# Mutating a nanobody against a bacterial PUA domain-containing protein

The target is a bacterial PUA domain-containing protein, possibly just one domain of it.

Target sequence: MPKKGLAARERWIAFGTKPKGRISVDDGAKEALLNGKSLLSVGITVLEGNFETGDIVSVIDRESSEFARGKAGLSSKQLDKVKGSRYDKEIIHRDNIVIL

Starting nanobody, numbered sequentially along the chain: QVQLVESGGGLVQPGGSLRLSCAASGFTFRLYVLGWFRQDPGKEREFVAALNIIKGITAYADSVKGRFTISRDNAKNTLYLQMNNPKPEDTAVYYCARARRVIIMGEPAEYNYWGQGTQVTVSS

In silico complex, binder last:
Amino acid sequence: MPKKGLAARERWIAFGTKPKGRISVDDGAKEALLNGKSLLSVGITVLEGNFETGDIVSVIDRESSEFARGKAGLSSKQLDKVKGSRYDKEIIHRDNIVIL
Amino acid sequence: QVQLVESGGGLVQPGGSLRLSCAASGFTFRLYVLGWFRQDPGKEREFVAALNIIKGITAYADSVKGRFTISRDNAKNTLYLQMNNPKPEDTAVYYCARARRVIIMGEPAEYNYWGQGTQVTVSS
């Protein structure tokens, strides 16, 4: 059984709905997320799927494995314009990230 | 290619100590959860200890708490198991493994890469 210790919000993000898309990230972004930081656009390598702001998305590592889920702060179209570059807003805020 | 190679197994006296090593390669070591499992012939693998490498968070099976310590050396990409005060029931093949996720650190099904194992025998 899964370890009980996730708040209700985190359980909803991780298990409560199917992700609408996939955001692939580099090792630097993976490290940042594992350390409790927000996802920034500069660490994003590939986007897949169509999603809107507020949708749940999968976060994928360089081995193509899902390691986190989160609530997107931008639509897929908006994000496609800024991925891999500096952008002043978080793509997924730290409070909306669940490490799997 | 992900590789995990255990070493340091052997014969140890009760009350002695032994340190197992797991040399890791083929992945960015600090970004994963790694663990130690053990297995007697004919039985299922039993969780021993796990470590979230980047956060330093540990988990231990109740049977080894206070006696075994999991640790790592990030410069050497190496995971360790320090086995203090071993008992005859600690006799087993010990395996190093890398987990898919961090949510369930003690579940064998969450580990998708495994080493070859190293035998530890605690003499009577």

All structures and binding outcomes here are computed predictions, not experimental measurements.

## Tyr32→Asn

The Tyr32→Asn candidate will presumably bind far more weakly than the starting design, our initial running best. Tyr32, in the nanobody's CDR1, hydrogen-bonds to Glu63 in a target loop. With asparagine, no reliable complex emerges. The shorter side chain may fail to fill the space the ring occupied.

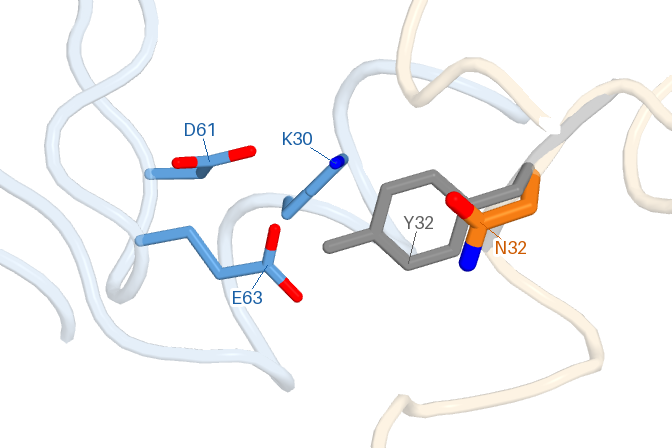
Tyr32→Asn laid onto the earlier pose near target Lys30, Asp61 and Glu63, with the old side chain gray, the new one orange and target residues blue. Throughout, dashed lines are the polar contacts of just the one model drawn; the text counts only contacts that most of the models share.

## Ile54→Val

The predicted effect of Ile54→Val on binding is negligible. In CDR2, Ile54 rests against the target's helical residues Glu31, Leu34 and Asn35. Valine, one carbon smaller, reaches only Leu34. The nanobody's Leu31 also loses touch with that residue, while its Thr28 settles against target Asp27. Isoleucine's extra reach seems dispensable, but the running best is unchanged.

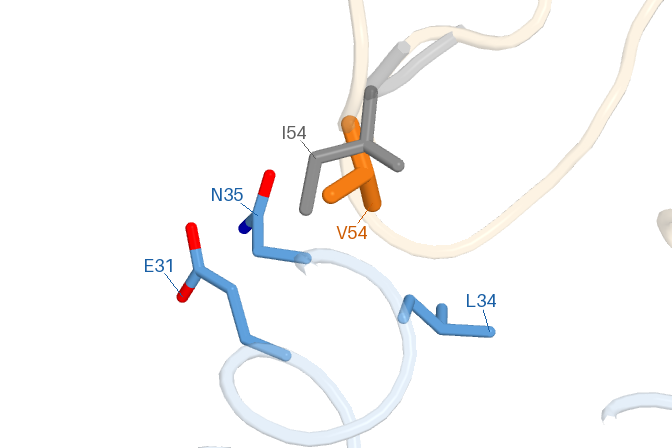
Ile54→Val with target Glu31, Leu34 and Asn35.

## Arg98→Ile

With Arg98→Ile, the modelled interface binds far worse. Arg98 in CDR3 forms a salt bridge with target Glu63, and the candidate cannot be placed on the target with any certainty. Isoleucine is short and uncharged, so it probably leaves that carboxylate without an important partner.

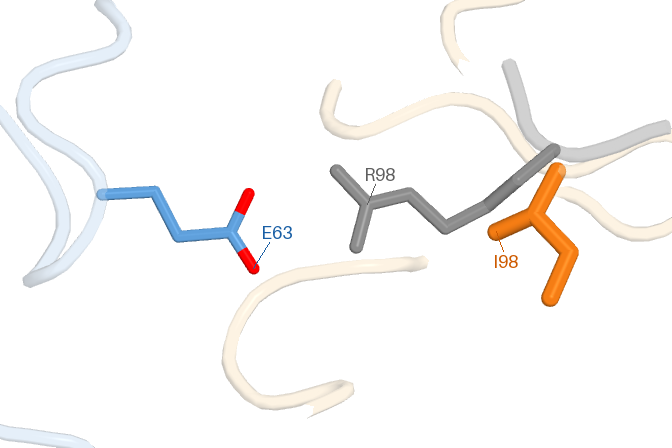
Arg98→Ile laid onto the earlier pose near target Glu63.

## Ile103→Leu

Ile103→Leu is likely an improvement in binding. In CDR3, Ile103 touches the target's last residue, Leu100. Leucine keeps that contact, reaches target Leu6, and adds a hydrogen bond between its own backbone and that of Leu100. Moving the branch away from the main chain may let the loop sit closer to this hydrophobic patch. This candidate becomes the running best.

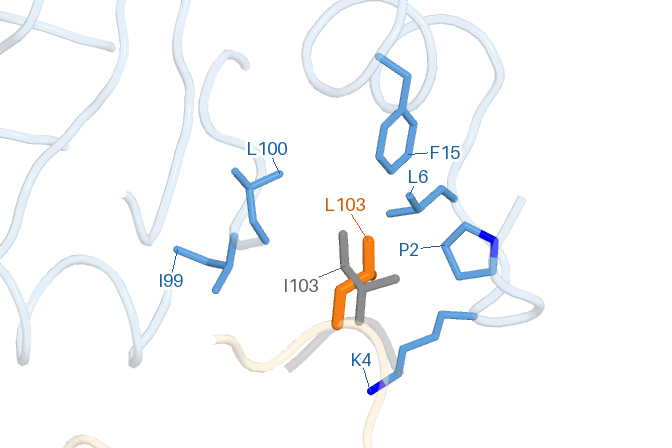
Ile103→Leu with target Pro2, Lys4, Leu6, Phe15, Ile99 and Leu100.

## Leu103→Tyr

Carrying Leu103→Tyr, the predicted complex appears less stable than the running best. Tyrosine still meets target Leu100, but it trades Leu6 for Lys3 and loses the backbone hydrogen bond. Like isoleucine, the ring seems to fit this spot less well than leucine, so Leu103 stays.

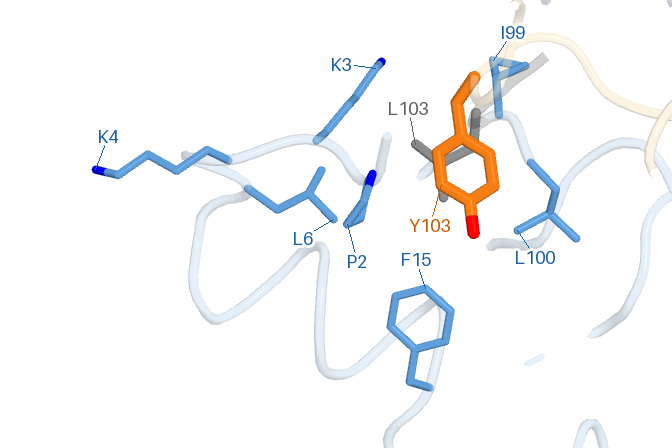
Leu103→Tyr with target Pro2, Lys3, Lys4, Leu6, Phe15, Ile99 and Leu100.

## Arg101→Trp

The Arg101→Trp candidate is expected to bind much more weakly than the running best. Arg101 in CDR3 lies against target Leu100. Tryptophan instead touches target Leu34, Phe67 and Ile99 and hydrogen-bonds to the Leu100 backbone, while the nanobody's Tyr32 moves against target Glu63.

However, the neighboring Val102 loses both its contact with target Ile99 and its backbone bond to Leu100, and the nanobody's Leu31 parts from target Leu34. The bulky ring probably gains its contacts by displacing more useful ones.

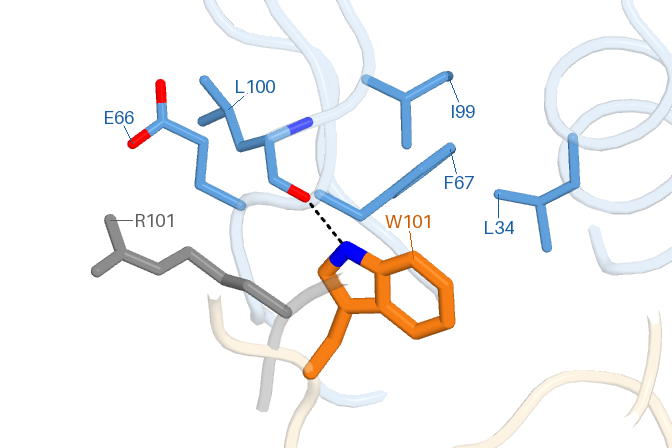
Arg101→Trp with target Leu34, Glu66, Phe67, Ile99 and Leu100.

## Thr28→Ile

Thr28→Ile has little computed effect on binding. The CDR1 threonine hydrogen-bonds to Asp27 on the target helix, whereas isoleucine simply leans against it. That bond may be worth little, as is common where water competes for both partners. The running best keeps Thr28.

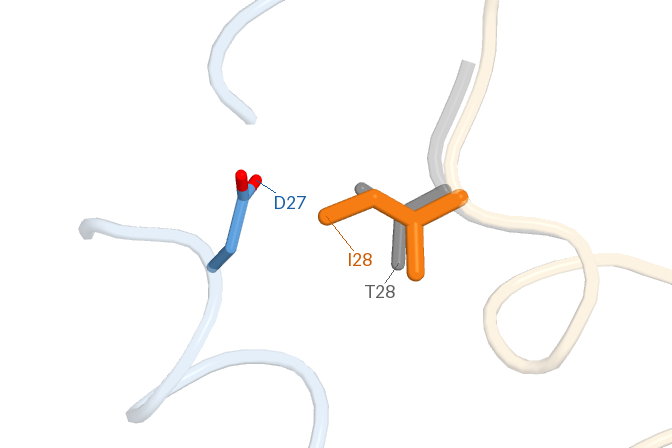
Thr28→Ile with target Asp27.

## Leu31→Asp

With Leu31→Asp, the interface is predicted to bind far worse. Leu31 in CDR1 nestles among target Asp27, Lys30, Glu31 and Leu34, and aspartate yields no dependable binding mode. It removes hydrophobic surface and would put a negative charge close to the target's own carboxylates, a plausible source of repulsion.

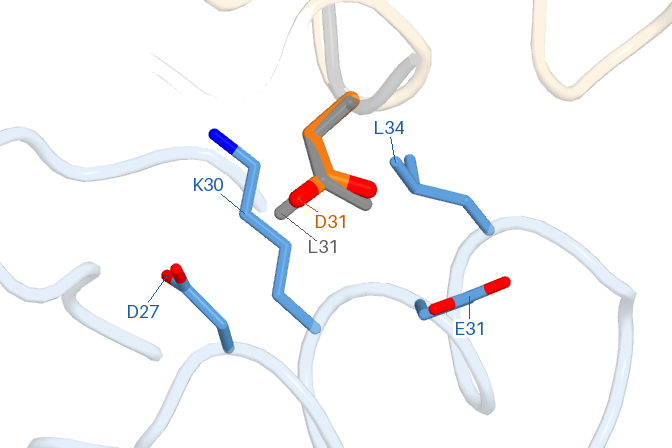
Leu31→Asp laid onto the earlier pose near target Asp27, Lys30, Glu31 and Leu34.

## Arg98→Gly

Arg98→Gly is likely a major setback for binding. Glycine removes the side chain that pairs with target Glu63, and again the complex is too uncertain to interpret. A bulky replacement and a minimal one both fare badly, which points to the lost salt bridge, although arginine might also help shape CDR3.

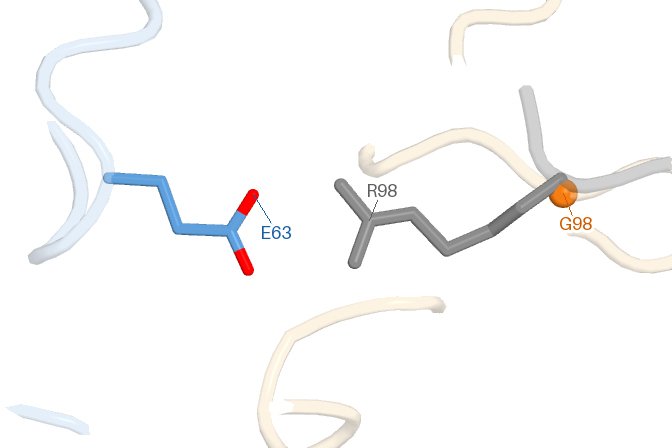
Arg98→Gly laid onto the earlier pose near target Glu63.

## Ile104→Trp

Carrying Ile104→Trp, the modelled complex appears more stable than the running best. In CDR3, Ile104 touches Pro2 near the start of the target chain. Tryptophan instead lies against Phe15 on a target helix, and its broad ring plausibly makes a better hydrophobic contact there. The running best now carries both Leu103 and Trp104.

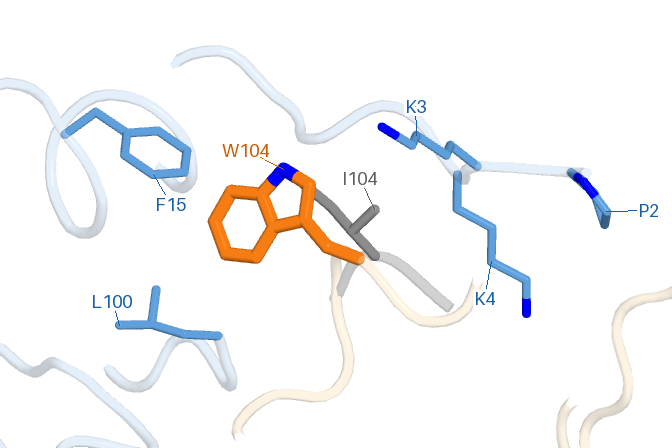
Ile104→Trp with target Pro2, Lys3, Lys4, Phe15 and Leu100.

## Gly106→Ala

The Gly106→Ala candidate will presumably bind on par with the running best. Gly106 in CDR3 only grazes target Met1, and alanine makes no lasting contact. The position seems too peripheral for an added methyl group to matter, and glycine stays.

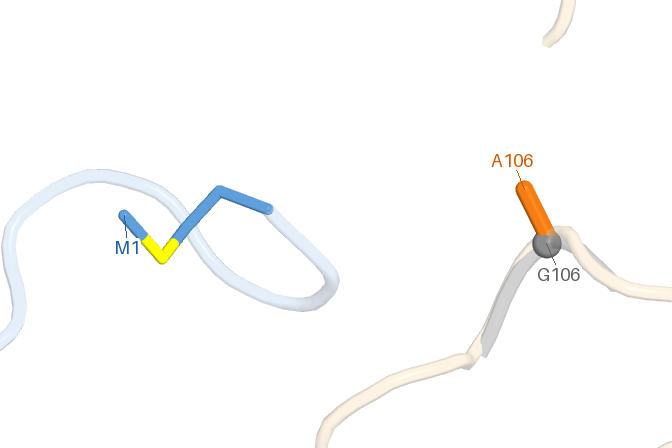
Gly106→Ala with target Met1.

## Tyr32→Phe

The predicted effect of Tyr32→Phe on binding is neutral. Without the hydroxyl, the hydrogen bond to target Glu63 disappears, but the ring rests against that same residue. Set beside the asparagine result, this suggests that the ring matters more than the bond. Tyr32 is retained.

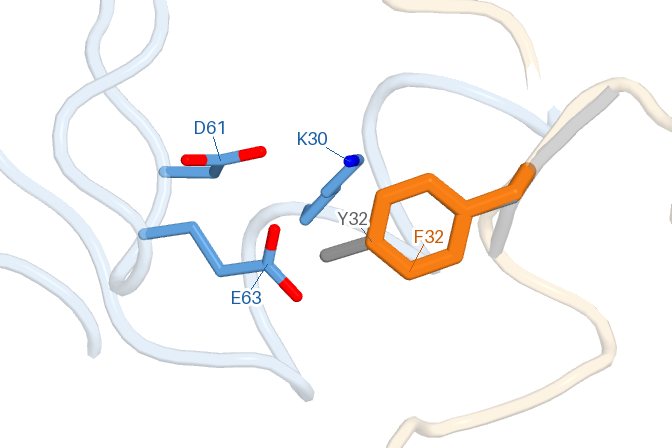
Tyr32→Phe with target Lys30, Asp61 and Glu63.

## Leu31→His

With Leu31→His, the computed interface binds much as before. Histidine keeps leucine's contacts with target Asp27, Lys30, Glu31 and Leu34. It loses the hydrogen bond that the Leu31 backbone makes to Lys30 in the running best, and forms one to Glu31. A mid-sized polar ring evidently can fit here, but with no clear gain, leucine remains.

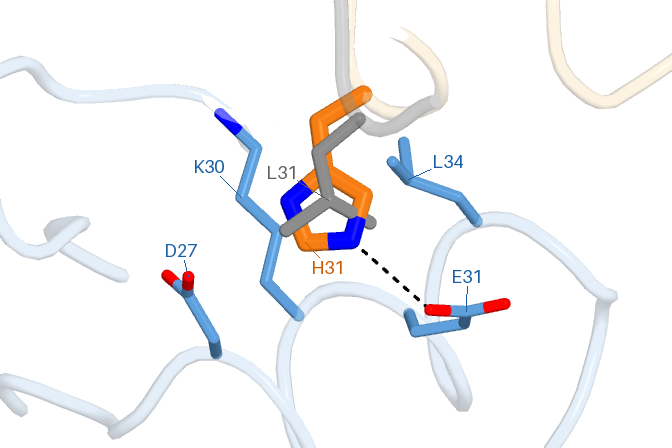
Leu31→His with target Asp27, Lys30, Glu31 and Leu34.

## Leu31→Tyr

Leu31→Tyr is likely a severe setback for binding. Of leucine's partners on the target helix, tyrosine keeps only Leu34, and the whole nanobody shifts. Its Thr28 and Tyr32 lose their hydrogen bonds to target Asp27 and Glu63, and its Ile54 leaves target Glu31. The longer ring seems too large for the site.

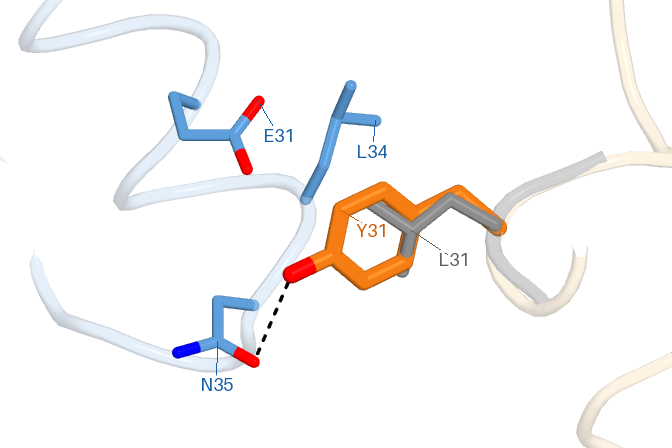
Leu31→Tyr with target Glu31, Leu34 and Asn35, the old binder laid onto the new pose.

## Ile54→Pro

Carrying Ile54→Pro, the predicted complex appears far less stable than the running best. Proline keeps target Leu34 but gives up Glu31 and Asn35, and the nanobody's Leu31 loses its own contact with Leu34. Valine lost the same contacts without penalty, so these losses do not explain the result. Proline's constrained backbone may distort CDR2.

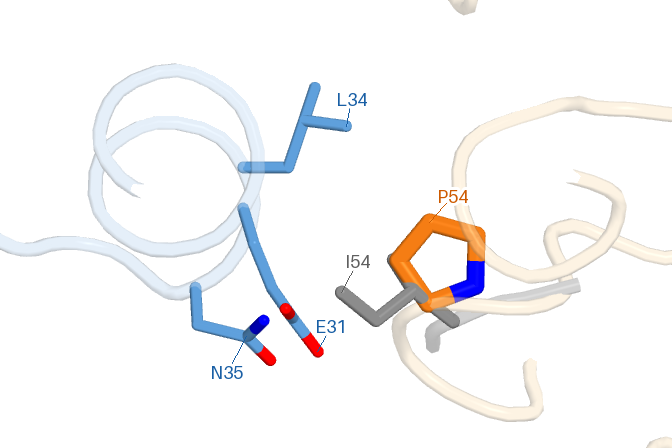
Ile54→Pro with target Glu31, Leu34 and Asn35.

## Val102→Tyr

The Val102→Tyr candidate is expected to bind about as well as the running best. Val102 in CDR3 touches Ile99 on a target strand and pairs backbones with Leu100. Tyrosine preserves both interactions, adds contact with target Leu34 and Leu100, and hydrogen-bonds to Lys30. Why these additions bring no benefit is unclear, and valine stays.

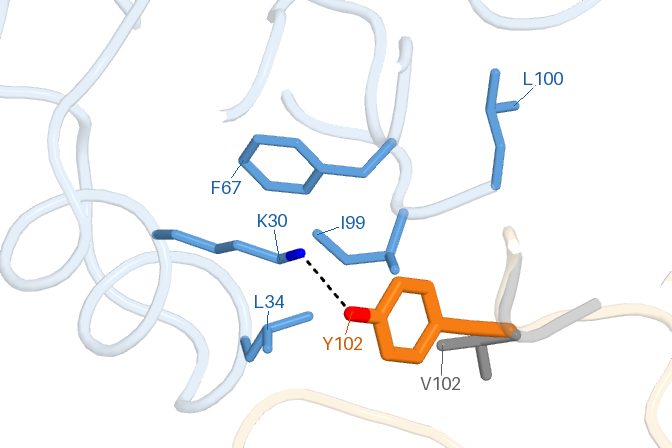
Val102→Tyr with target Lys30, Leu34, Phe67, Ile99 and Leu100.

## Lys55→Arg

Lys55→Arg leaves predicted binding essentially unchanged. Lys55 in CDR2 brushes target Leu34 and Asn35, while arginine hydrogen-bonds to the Leu34 backbone. Such a bond may barely repay the cost of holding a flexible side chain still. The mutation is not carried forward.

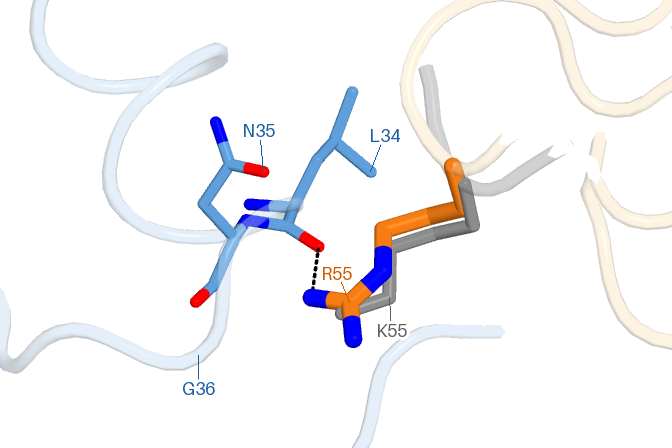
Lys55→Arg with target Leu34, Asn35 and Gly36.

## Thr28→Val

With Thr28→Val, the modelled interface binds no differently. Valine has threonine's shape without its hydroxyl, so the hydrogen bond to target Asp27 gives way to a faint contact. As with isoleucine, that bond appears optional, and the running best stands.

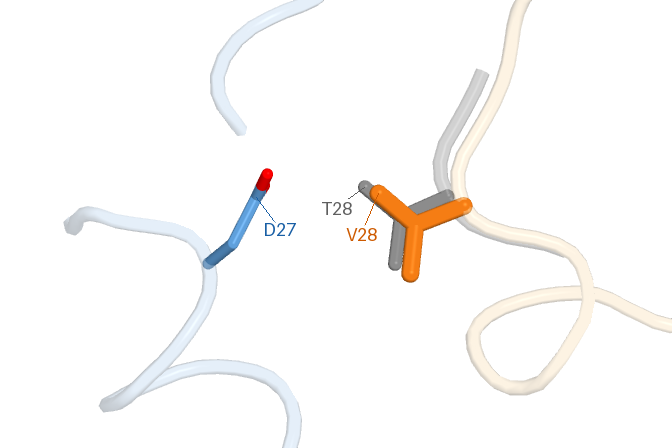
Thr28→Val with target Asp27.

## Leu31→Trp

Leu31→Trp is likely a large setback for binding. Tryptophan still touches target Asp27, Lys30, Glu31 and Leu34, but the backbone bond to Lys30 is lost and the nanobody changes position. Its Thr28 no longer bonds to target Asp27, and both Tyr32's hydrogen bond and Arg98's salt bridge to target Glu63 break. As with tyrosine, excess bulk probably pushes the partners out of alignment.

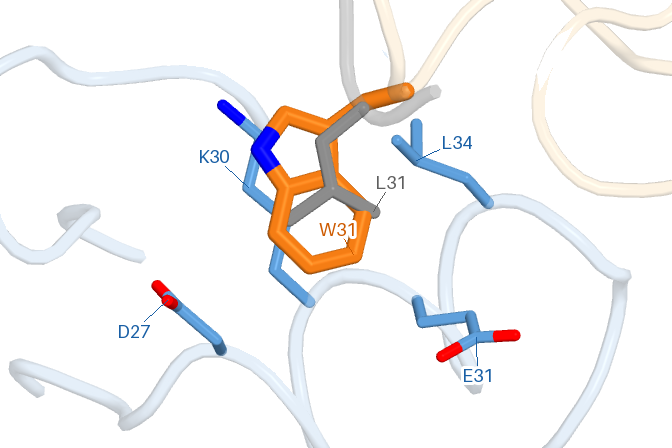
Leu31→Trp with target Asp27, Lys30, Glu31 and Leu34.

## The final design

The best design overall carries Ile103→Leu and Ile104→Trp. It is predicted to bind far better than the starting nanobody, with a confidently modelled interface.

Final sequence: QVQLVESGGGLVQPGGSLRLSCAASGFTFRLYVLGWFRQDPGKEREFVAALNIIKGITAYADSVKGRFTISRDNAKNTLYLQMNNPKPEDTAVYYCARARRVLWMGEPAEYNYWGQGTQVTVSS

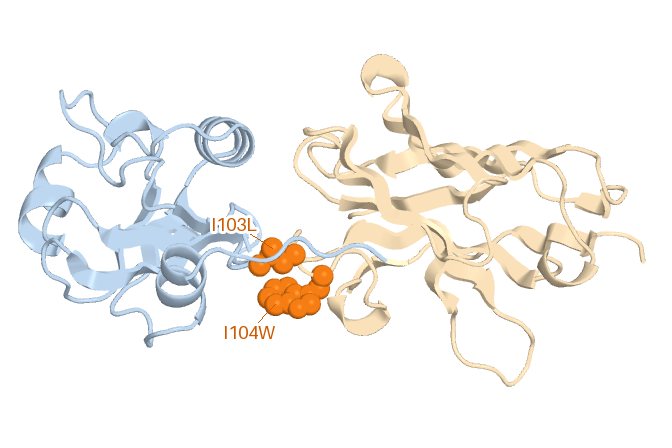
The whole final complex, with the target pale blue, the nanobody pale orange and the side chains that differ from the start shown as orange spheres.

## What this target wants from a binder

Against the target helix spanning Asp27 to Asn35, the predictions favor a mid-sized side chain at nanobody position 31, either leucine or histidine, and a branched hydrophobic one at 54, either isoleucine or valine. The nanobody's Arg30 also forms a salt bridge with target Glu31, though its importance is untested. At target Glu63, they favor arginine at nanobody position 98 and tyrosine or phenylalanine at 32.

The predicted gains come from CDR3, with leucine at 103 meeting target Leu6 and Leu100, and tryptophan at 104 meeting target Phe15. The backbone pairing of nanobody residues 102 and 103 with target Leu100 looks worth preserving. Positions 28, 55, 102 and 106 tolerate the substitutions tried, without benefit.

The predictions argue against removing Arg98, and against aspartate, tyrosine or tryptophan at 31, asparagine at 32, proline at 54, tryptophan at 101 and tyrosine at 103. They favor new contacts that leave the helix contacts, the salt bridge to target Glu63 and the backbone pairing intact.